Antibody Fv variants against a NifU domain protein

The target is the NIF system FeS cluster assembly NifU N-terminal domain-containing protein from unclassified Elusimicrobiota.

Target sequence: METKERKIALEDAIKKYSGRLNDPTASARVKGPCGDTMEFFVNIENNKITEVRFHADGCGVTTACGAAVSFYVDGRPLSEAFFISPGLILRTLGQVPEDHKHCAILASTAFYRALADYLMKP

Starting Fv, numbered sequentially along each chain: VH: QVQLVQSGAEVKKPGASVKVSCKAFGYTFTDYYMHWVRQAPGQGLEWVGWIDPNSGNTNYAQKFQGRVTMTRDTSISTAYMELSRLRSDDTAVYYCARERFRPPYLDIWGQGTMVTVSS VL: DIQMTQSPSSVSASVGDRVTIACRASESILVFVNWYQQRPGKAPQLLIYAMSFLQSGVPSRFSGSGSGTDFTLTINSLQPEDFATYYCQQTYDESFTFGGGTKLEIK

Structure prediction before any mutation:
């Protein structure tokens, strides 16, 4: 479990987490300056993320970033899930070309907006 | 108890190399990234880089790229930082520090290793 | 790299004072800022992570606040053991940049 959490099987994560959720607890969609989009859907019960899905419209790096975020937050308490930075995403993926590093910012931003959607509900 | 114990002080001449060690106690060495941070006398903290002890992957600050090598030996729970082509402005205390994952922060620091570079 | 500009570089204050130390990021880093204390001759110690969370064992007179680019460390009711240098650090991107430090002198 511990070493597995630090190692992502990227192809498996893309397959598991790609898609949408019907009537999610929270969601957000963000469009980046390059035109790529990232959308997150989360179910939250008892301050824990019970399901996560993402939908990306962009390059393969954008898809990989969405999967990396999903892998880190799936099944986790919100206290652990709040803190997904672009640097963490890039470190997870490794050798990301400089001109694609903005995809990590997009994924981080979209996920934080999904959490903000949950926390701002009246 | 969790602690990081570093190798002793080093005195080197310009152009030489130094290799500092950092041995981990009281936790699973391969579960946490290890950072190296240096501090020149009277100066602030400067991030040098990190190593993932599990994979051996590294990331170095741009300033040190090409001169620093970080390695580890998982059988003895020890991380290493080697700095080559030493200059007098490499004189500093070199710290290892364990990263807590999510959010990233450096929670346990070694005692520091003084490296003095002088003619 | 994201630069972290810390101010002031030094401050003198009396026991019991409230002291505020500022750190500014060159771009938005959300809440990904840590604060460390370094007493003379000692290794740094973590005080605050993720902008506002106190590390276990840190006295409640320490607090962190801010968002985006502007962050502060506040010490309420300064104590003699708080004589130290304080560093902020960003962990938003890959560079893990420290601020230049603020030396707190008790007077």
């Amino acid at each position: 479990m511990e070493t597995k959490e630090r190692k992502i099987a990227l192809e498996d994560a893309i397959k598991k987490y790609s898609g949408r959720l019907n009537d999610p607890t929270a969601s957000a969609r963000v469009k980046g300056p390059c035109g790529d989009t990232m959308e997150f859907f989360v179910n939250i019960e008892n301050n824990k993320i019970t399901e996560v899905r993402f939908h990306a419209d962009g390059c393969g790096v954008t898809t990989a970033c969405g999967a990396a975020v999903s892998f880190y937050v799936d099944g986790r308490p919100l206290s652990e899930a709040f803190f997904i930075s672009p640097g963490l995403i890039l470190r997870t993926l490794g050798q990301v070309p400089e001109d694609h590093k903005h995809c990590a910012i997009l994924a981080s931003t979209a996920f934080y907006r999904a959490l903000a959607d949950y926390l701002m509900k009246p | 108890q969790v602690q990081l114990v570093q190798s002793g002080a080093e005195v080197k001449k310009p152009g030489a190399s130094v290799k500092v060690s950092c041995k981990a106690f009281g936790y699973t060495f391969t579960d946490y990234y290890m950072h190296w941070v240096r501090q020149a006398p009277g100066q602030g903290l400067e991030w040098v880089g990190w190593i993932d002890p599990n994979s051996g992957n590294t990331n170095y600050a741009q300033k040190f790229q090409g001169r620093v090598t970080m390695t580890r030996d998982t059988s003895i729970s020890t991380a290493y930082m080697e700095l080559s082509r030493l200059r007098s402005d490499d004189t500093a205390v070199y710290y290892c520090a364990r990263e807590r994952f999510r959010p990233p922060y450096l929670d346990i620091w070694g005692q520091g290793t003084m490296v003095t570079v002088s003619s | 790299d994201i630069q972290m500009t810390q101010s002031p570089s030094s401050v003198s204050a009396s026991v019991g004072d409230r002291v505020t130390i500022a750190c500014r990021a060159s771009e938005s880093i959300l809440v990904f800022v840590n604060w460390y204390q370094q007493r003379p001759g000692k290794a740094p110690q973590l005080l605050i992570y993720a902008m506002s969370f106190l590390q276990s064992g840190v006295p409640s007179r320490f607090s962190g606040s801010g968002s985006g680019t502007d962050f502060t460390l506040t010490i309420n009711s300064l104590q003699p053991e708080d004589f130290a240098t304080y560093y902020c650090q960003q962990t938003y991107d890959e560079s893990f940049t420290f601020g230049g430090g603020t030396k707190l002198e008790i007077k």

All structures and binding outcomes here are computed predictions, and none has been measured.

Trial 1. We begin with heavy E99D in CDR-H3, and computed binding goes down sharply. In the starting design, our reference, heavy Glu99 forms a salt bridge with target Arg91. Aspartate keeps the charge but is one carbon shorter, so reach may matter, though the variant cannot be placed reliably enough to tell.

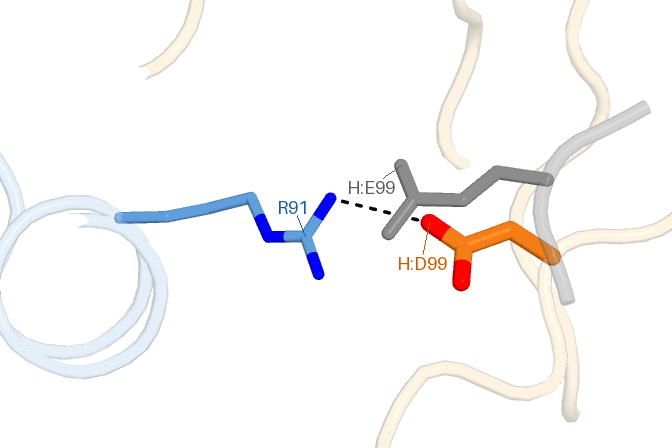
Heavy E99D is shown beside target Arg91, with the old side chain gray, the new one orange and the target blue. Here and below, any dashes link polar atoms that lie close in one sampled model; the description keeps to bonds found in a majority of the models.

Trial 2. Heavy Y32H in CDR-H1, paired with light F96R in CDR-L3, scores far below the reference. Heavy Tyr32 has no consistent target contact, while light Phe96 grazes target Arg91. A new arginine there could repel Arg91, but the variant's pose is uncertain and neither replacement is tested alone.

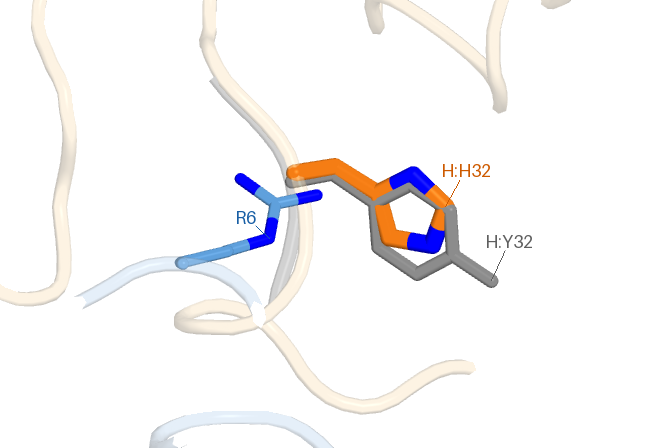
Heavy Y32H appears near target Arg6, with the variant overlaid on the reference pose.

Trial 3. Heavy E99M is predicted to diminish binding greatly. Methionine offers length but no charge to pair with target Arg91, and no dependable pose emerges. Taken with the aspartate result, this suggests that the position needs both reach and negative charge, so we keep glutamate.

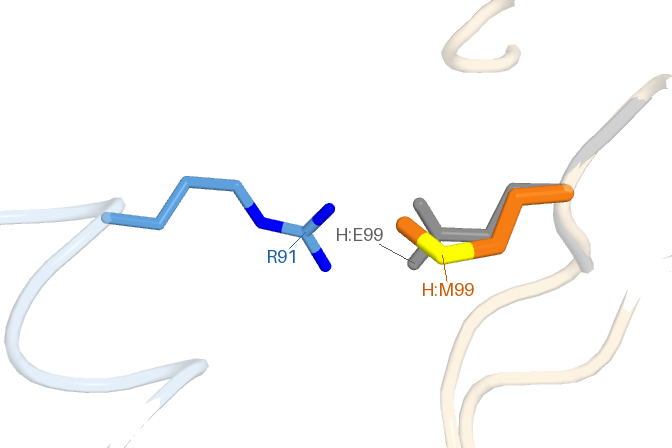
Heavy E99M is drawn with target Arg91, the variant superimposed on the reference pose.

Trial 4. With heavy Y33F in CDR-H1 and light L30G in CDR-L1, the modelled interface deteriorates severely. In the reference, heavy Tyr33 lies against target Arg91, and light Leu30 against target Tyr112. One replacement removes a hydroxyl and the other a whole hydrophobic side chain. Either could be costly, and we have no trustworthy pose to help decide.

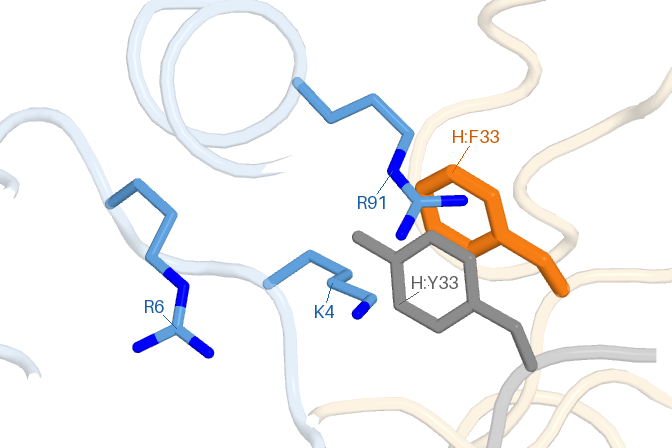
Heavy Y33F is shown with target Lys4, Arg6 and Arg91.

Trial 5. Light L30M, together with light T91V in CDR-L3, is predicted to boost binding. Light Met30 rests on target Tyr112 as leucine does, and light Val91, like threonine, only brushes target Ser85. Flexible methionine may fit the aromatic ring more comfortably, but the unchanged contacts do not explain the gain. Both replacements enter the reference.

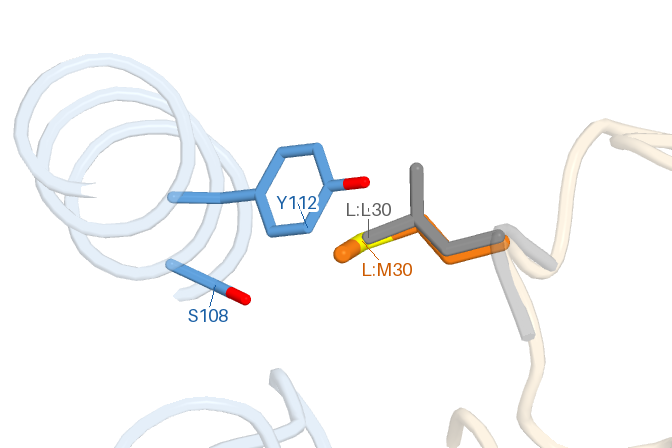
Light L30M appears beside target Ser108 and Tyr112.

Trial 6. Now we combine heavy F101L and heavy L106F in CDR-H3, and computed binding goes up. Heavy Phe101 touches the target stretch from Glu2 to Glu5, plus Tyr72 and Leu88, whereas leucine concentrates on Leu88. Heavy position 106 makes no lasting target contact before or after. A compact hydrophobe may suit Leu88, or heavy Phe106 may support the loop from within. We carry both forward.

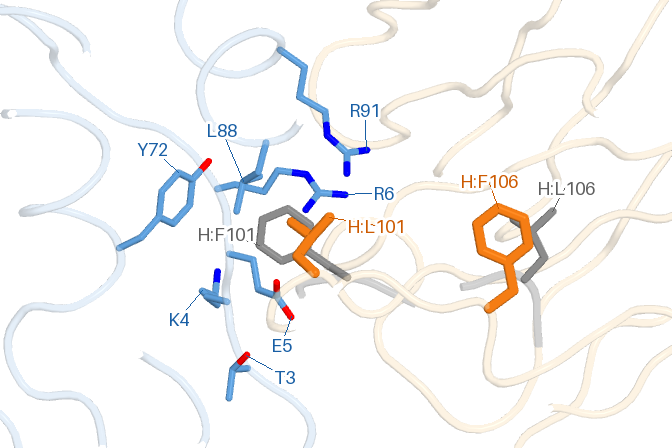
Heavy F101L and L106F are shown with target residues including Glu5, Tyr72 and Leu88.

Trial 7. Heavy T30H in CDR-H1 plus heavy L101W scores below the reference. Histidine gives up threonine's faint contact with target Arg6. Tryptophan keeps target Leu88 and adds Glu5 and Tyr72, but neighbouring heavy Arg102 leaves target Ile84. The bulky ring may displace the loop, although we cannot separate the two replacements. Neither is kept.

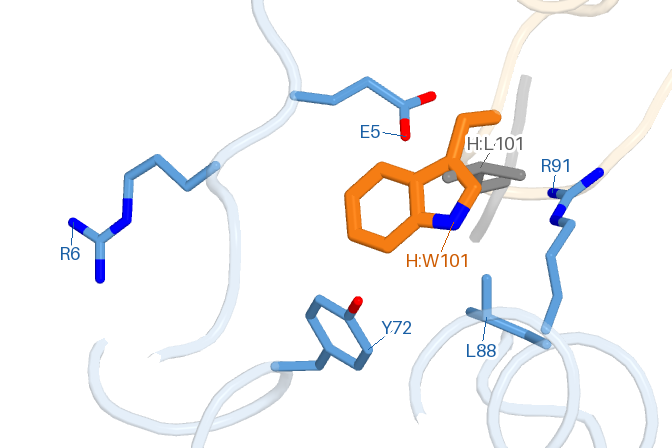
Heavy L101W is drawn among target Glu5, Arg6, Tyr72, Leu88 and Arg91.

Trial 8. With light D93G in CDR-L3, the modelled interface improves. Aspartate and glycine both just skim target Gly87, but elsewhere heavy Asn54 now meets target Lys7, and light Phe96 settles against target Arg91. Glycine's backbone freedom, or the loss of a charge, may let the antibody seat itself better. This variant becomes the reference.

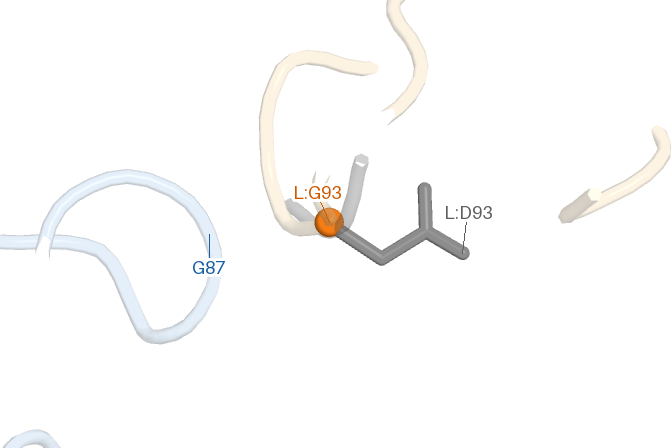
Light D93G is shown next to target Gly87.

Trial 9. Heavy Y33S and light Y92F, the latter in CDR-L3, are together predicted to diminish binding. Serine hardly reaches target Arg91, where tyrosine lays its ring. Light Phe92 retains the contact with target Pro86 and the backbone hydrogen bond to Gly87, and adds Ile105. Among other shifts, the contacts gained in trial 8 disappear. The missing heavy-chain ring seems the likelier cause, and the reference stands.

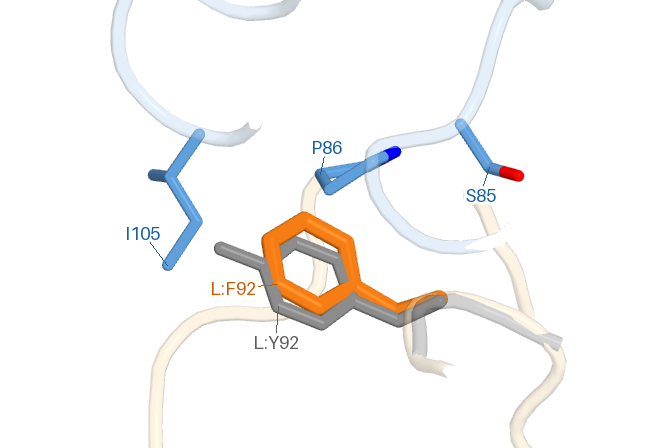
Light Y92F appears with target Ser85, Pro86 and Ile105.

Trial 10. We pair light F32V in CDR-L1 with light G93N, and computed binding goes down. Light Phe32 covers target Phe83, Ile84 and Ser85, while valine, in a shifted pose, meets Glu80, Phe82 and Phe83. Light Asn93 gains hydrogen bonds to target Ser85 and Gly87, but heavy Arg102 leaves target Glu80 and Ile84. The new polar contacts apparently fail to repay the disturbed packing, so both replacements are dropped.

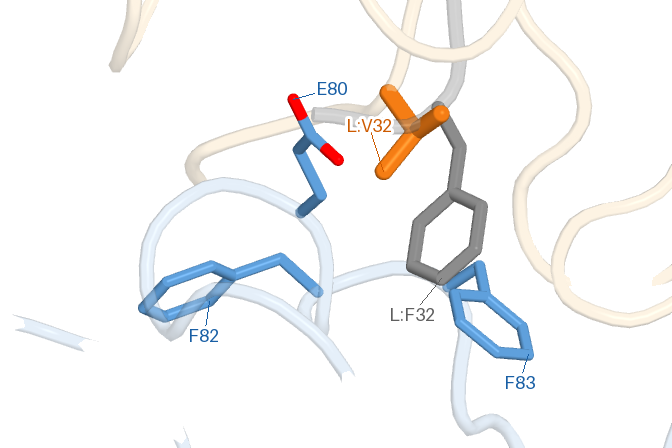
Light F32V is shown with target Glu80, Phe82 and Phe83, the reference binder overlaid on the new pose.

Trial 11. Light Y92H, on its own, scores far below the reference. Tyrosine sits against target Pro86 while its backbone hydrogen-bonds to that of Gly87. Histidine could in principle keep that bond, so its smaller, more polar ring may be a poorer partner for proline. The variant's placement is too uncertain to confirm this.

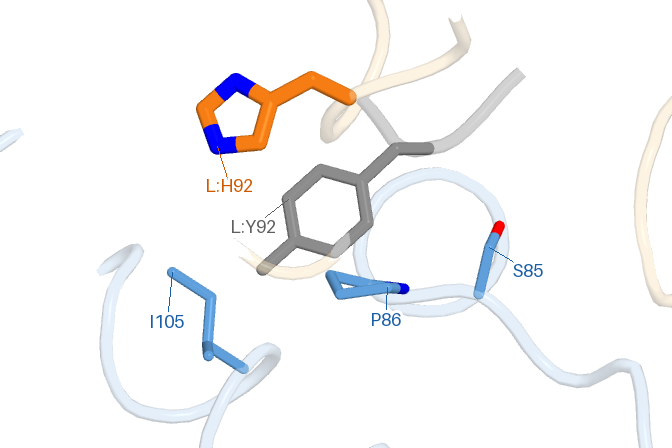
Light Y92H is superimposed on the reference pose beside target Ser85, Pro86 and Ile105.

Trial 12. When heavy Y33S comes with heavy E99L, the modelled interface deteriorates badly. Target Arg91 loses both the tyrosine ring and its salt bridge, and leucine offers only a glancing touch in return. Heavy Arg102 also leaves target Glu80 and Ile84, and heavy Pro103 leaves target Phe83. This fits the idea that Arg91 anchors the heavy chain.

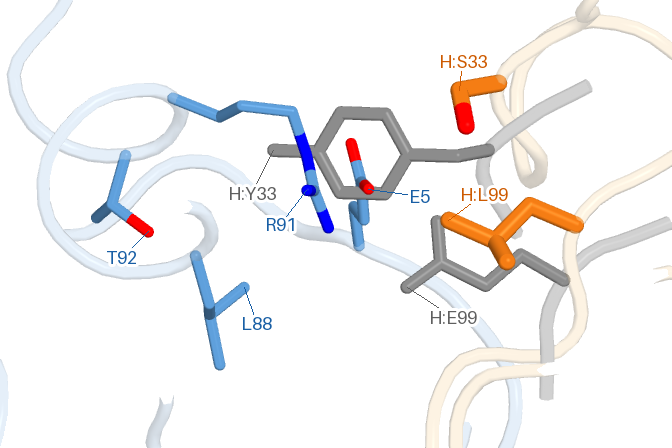
Heavy Y33S and E99L are drawn with target Glu5, Leu88, Arg91 and Thr92.

Trial 13. Light F32N, combined with light E94G in CDR-L3, is predicted to diminish binding substantially. Asparagine keeps target Phe83 but loses Ile84 and Ser85. Glycine forfeits glutamate's packing against target Leu90 and its salt bridge to Lys101. Either loss could matter, and new salt bridges from heavy Arg100 to target Glu2 and Glu5 do not appear to compensate.

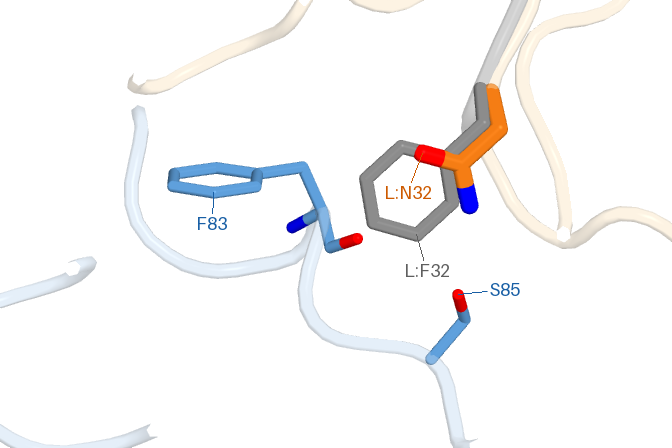
Light F32N appears with target Phe83 and Ser85, the reference binder superimposed on the new pose.

Trial 14. Heavy Y32L scores below the reference. Tyrosine only brushes target Lys4 and Glu5, whereas leucine presses against Thr3. Meanwhile, heavy Arg102 gains packing against target Tyr72, and heavy Asn54 loses target Lys7. The ring may help shape CDR-H1, but these contacts give no clear explanation.

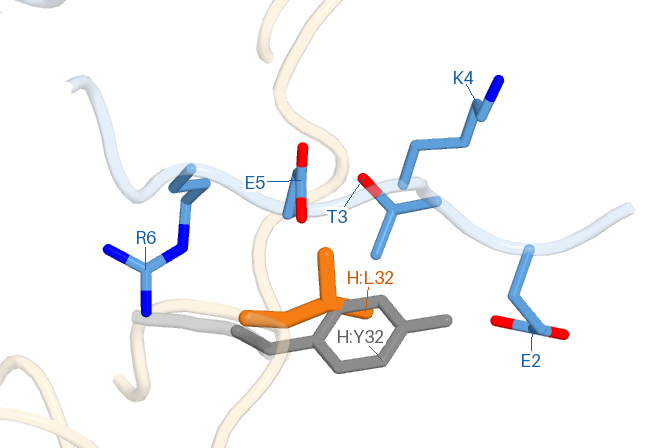
Heavy Y32L is shown along the target stretch from Glu2 to Arg6.

The best design overall is the reference from trial 8, carrying heavy F101L and L106F with light L30M, T91V and D93G. It scores far above the start, and its interface is predicted with confidence.

Final sequence: VH: QVQLVQSGAEVKKPGASVKVSCKAFGYTFTDYYMHWVRQAPGQGLEWVGWIDPNSGNTNYAQKFQGRVTMTRDTSISTAYMELSRLRSDDTAVYYCARERLRPPYFDIWGQGTMVTVSS VL: DIQMTQSPSSVSASVGDRVTIACRASESIMVFVNWYQQRPGKAPQLLIYAMSFLQSGVPSRFSGSGSGTDFTLTINSLQPEDFATYYCQQVYGESFTFGGGTKLEIK

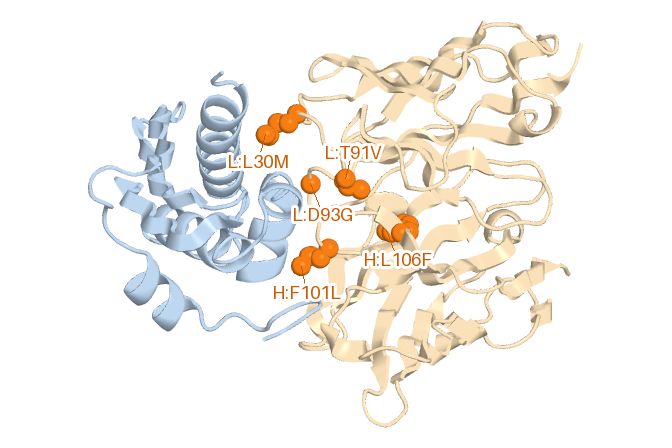
The final complex shows the target in pale blue and the binder in pale orange, with side chains that differ from the start as orange spheres.

So what does this target want? Around target Arg91, the predictions favor a full-length acid, heavy Glu99, with aromatic rings from heavy Tyr33, heavy Trp50 and light Phe96. Along the target stretch from Phe83 to Gly87, they favor aromatic packing by light Phe32 and Tyr92, with glycine at light 93. Light Glu94 supplies a partner for target Lys101. Heavy Leu101 and light Met30 offer medium-sized hydrophobes to target Leu88 and Tyr112, respectively. The evidence is cleanest for heavy positions 32 and 99 and light positions 92 and 93, which are each varied alone.

The predictions argue against shortening or neutralizing heavy Glu99, and against histidine at light 92 or leucine at heavy 32. More tentatively, paired replacements warn against removing the rings at heavy 33 and light 32, stripping light 30 or 94 to glycine, placing tryptophan at heavy 101, or bringing positive charge near target Arg91.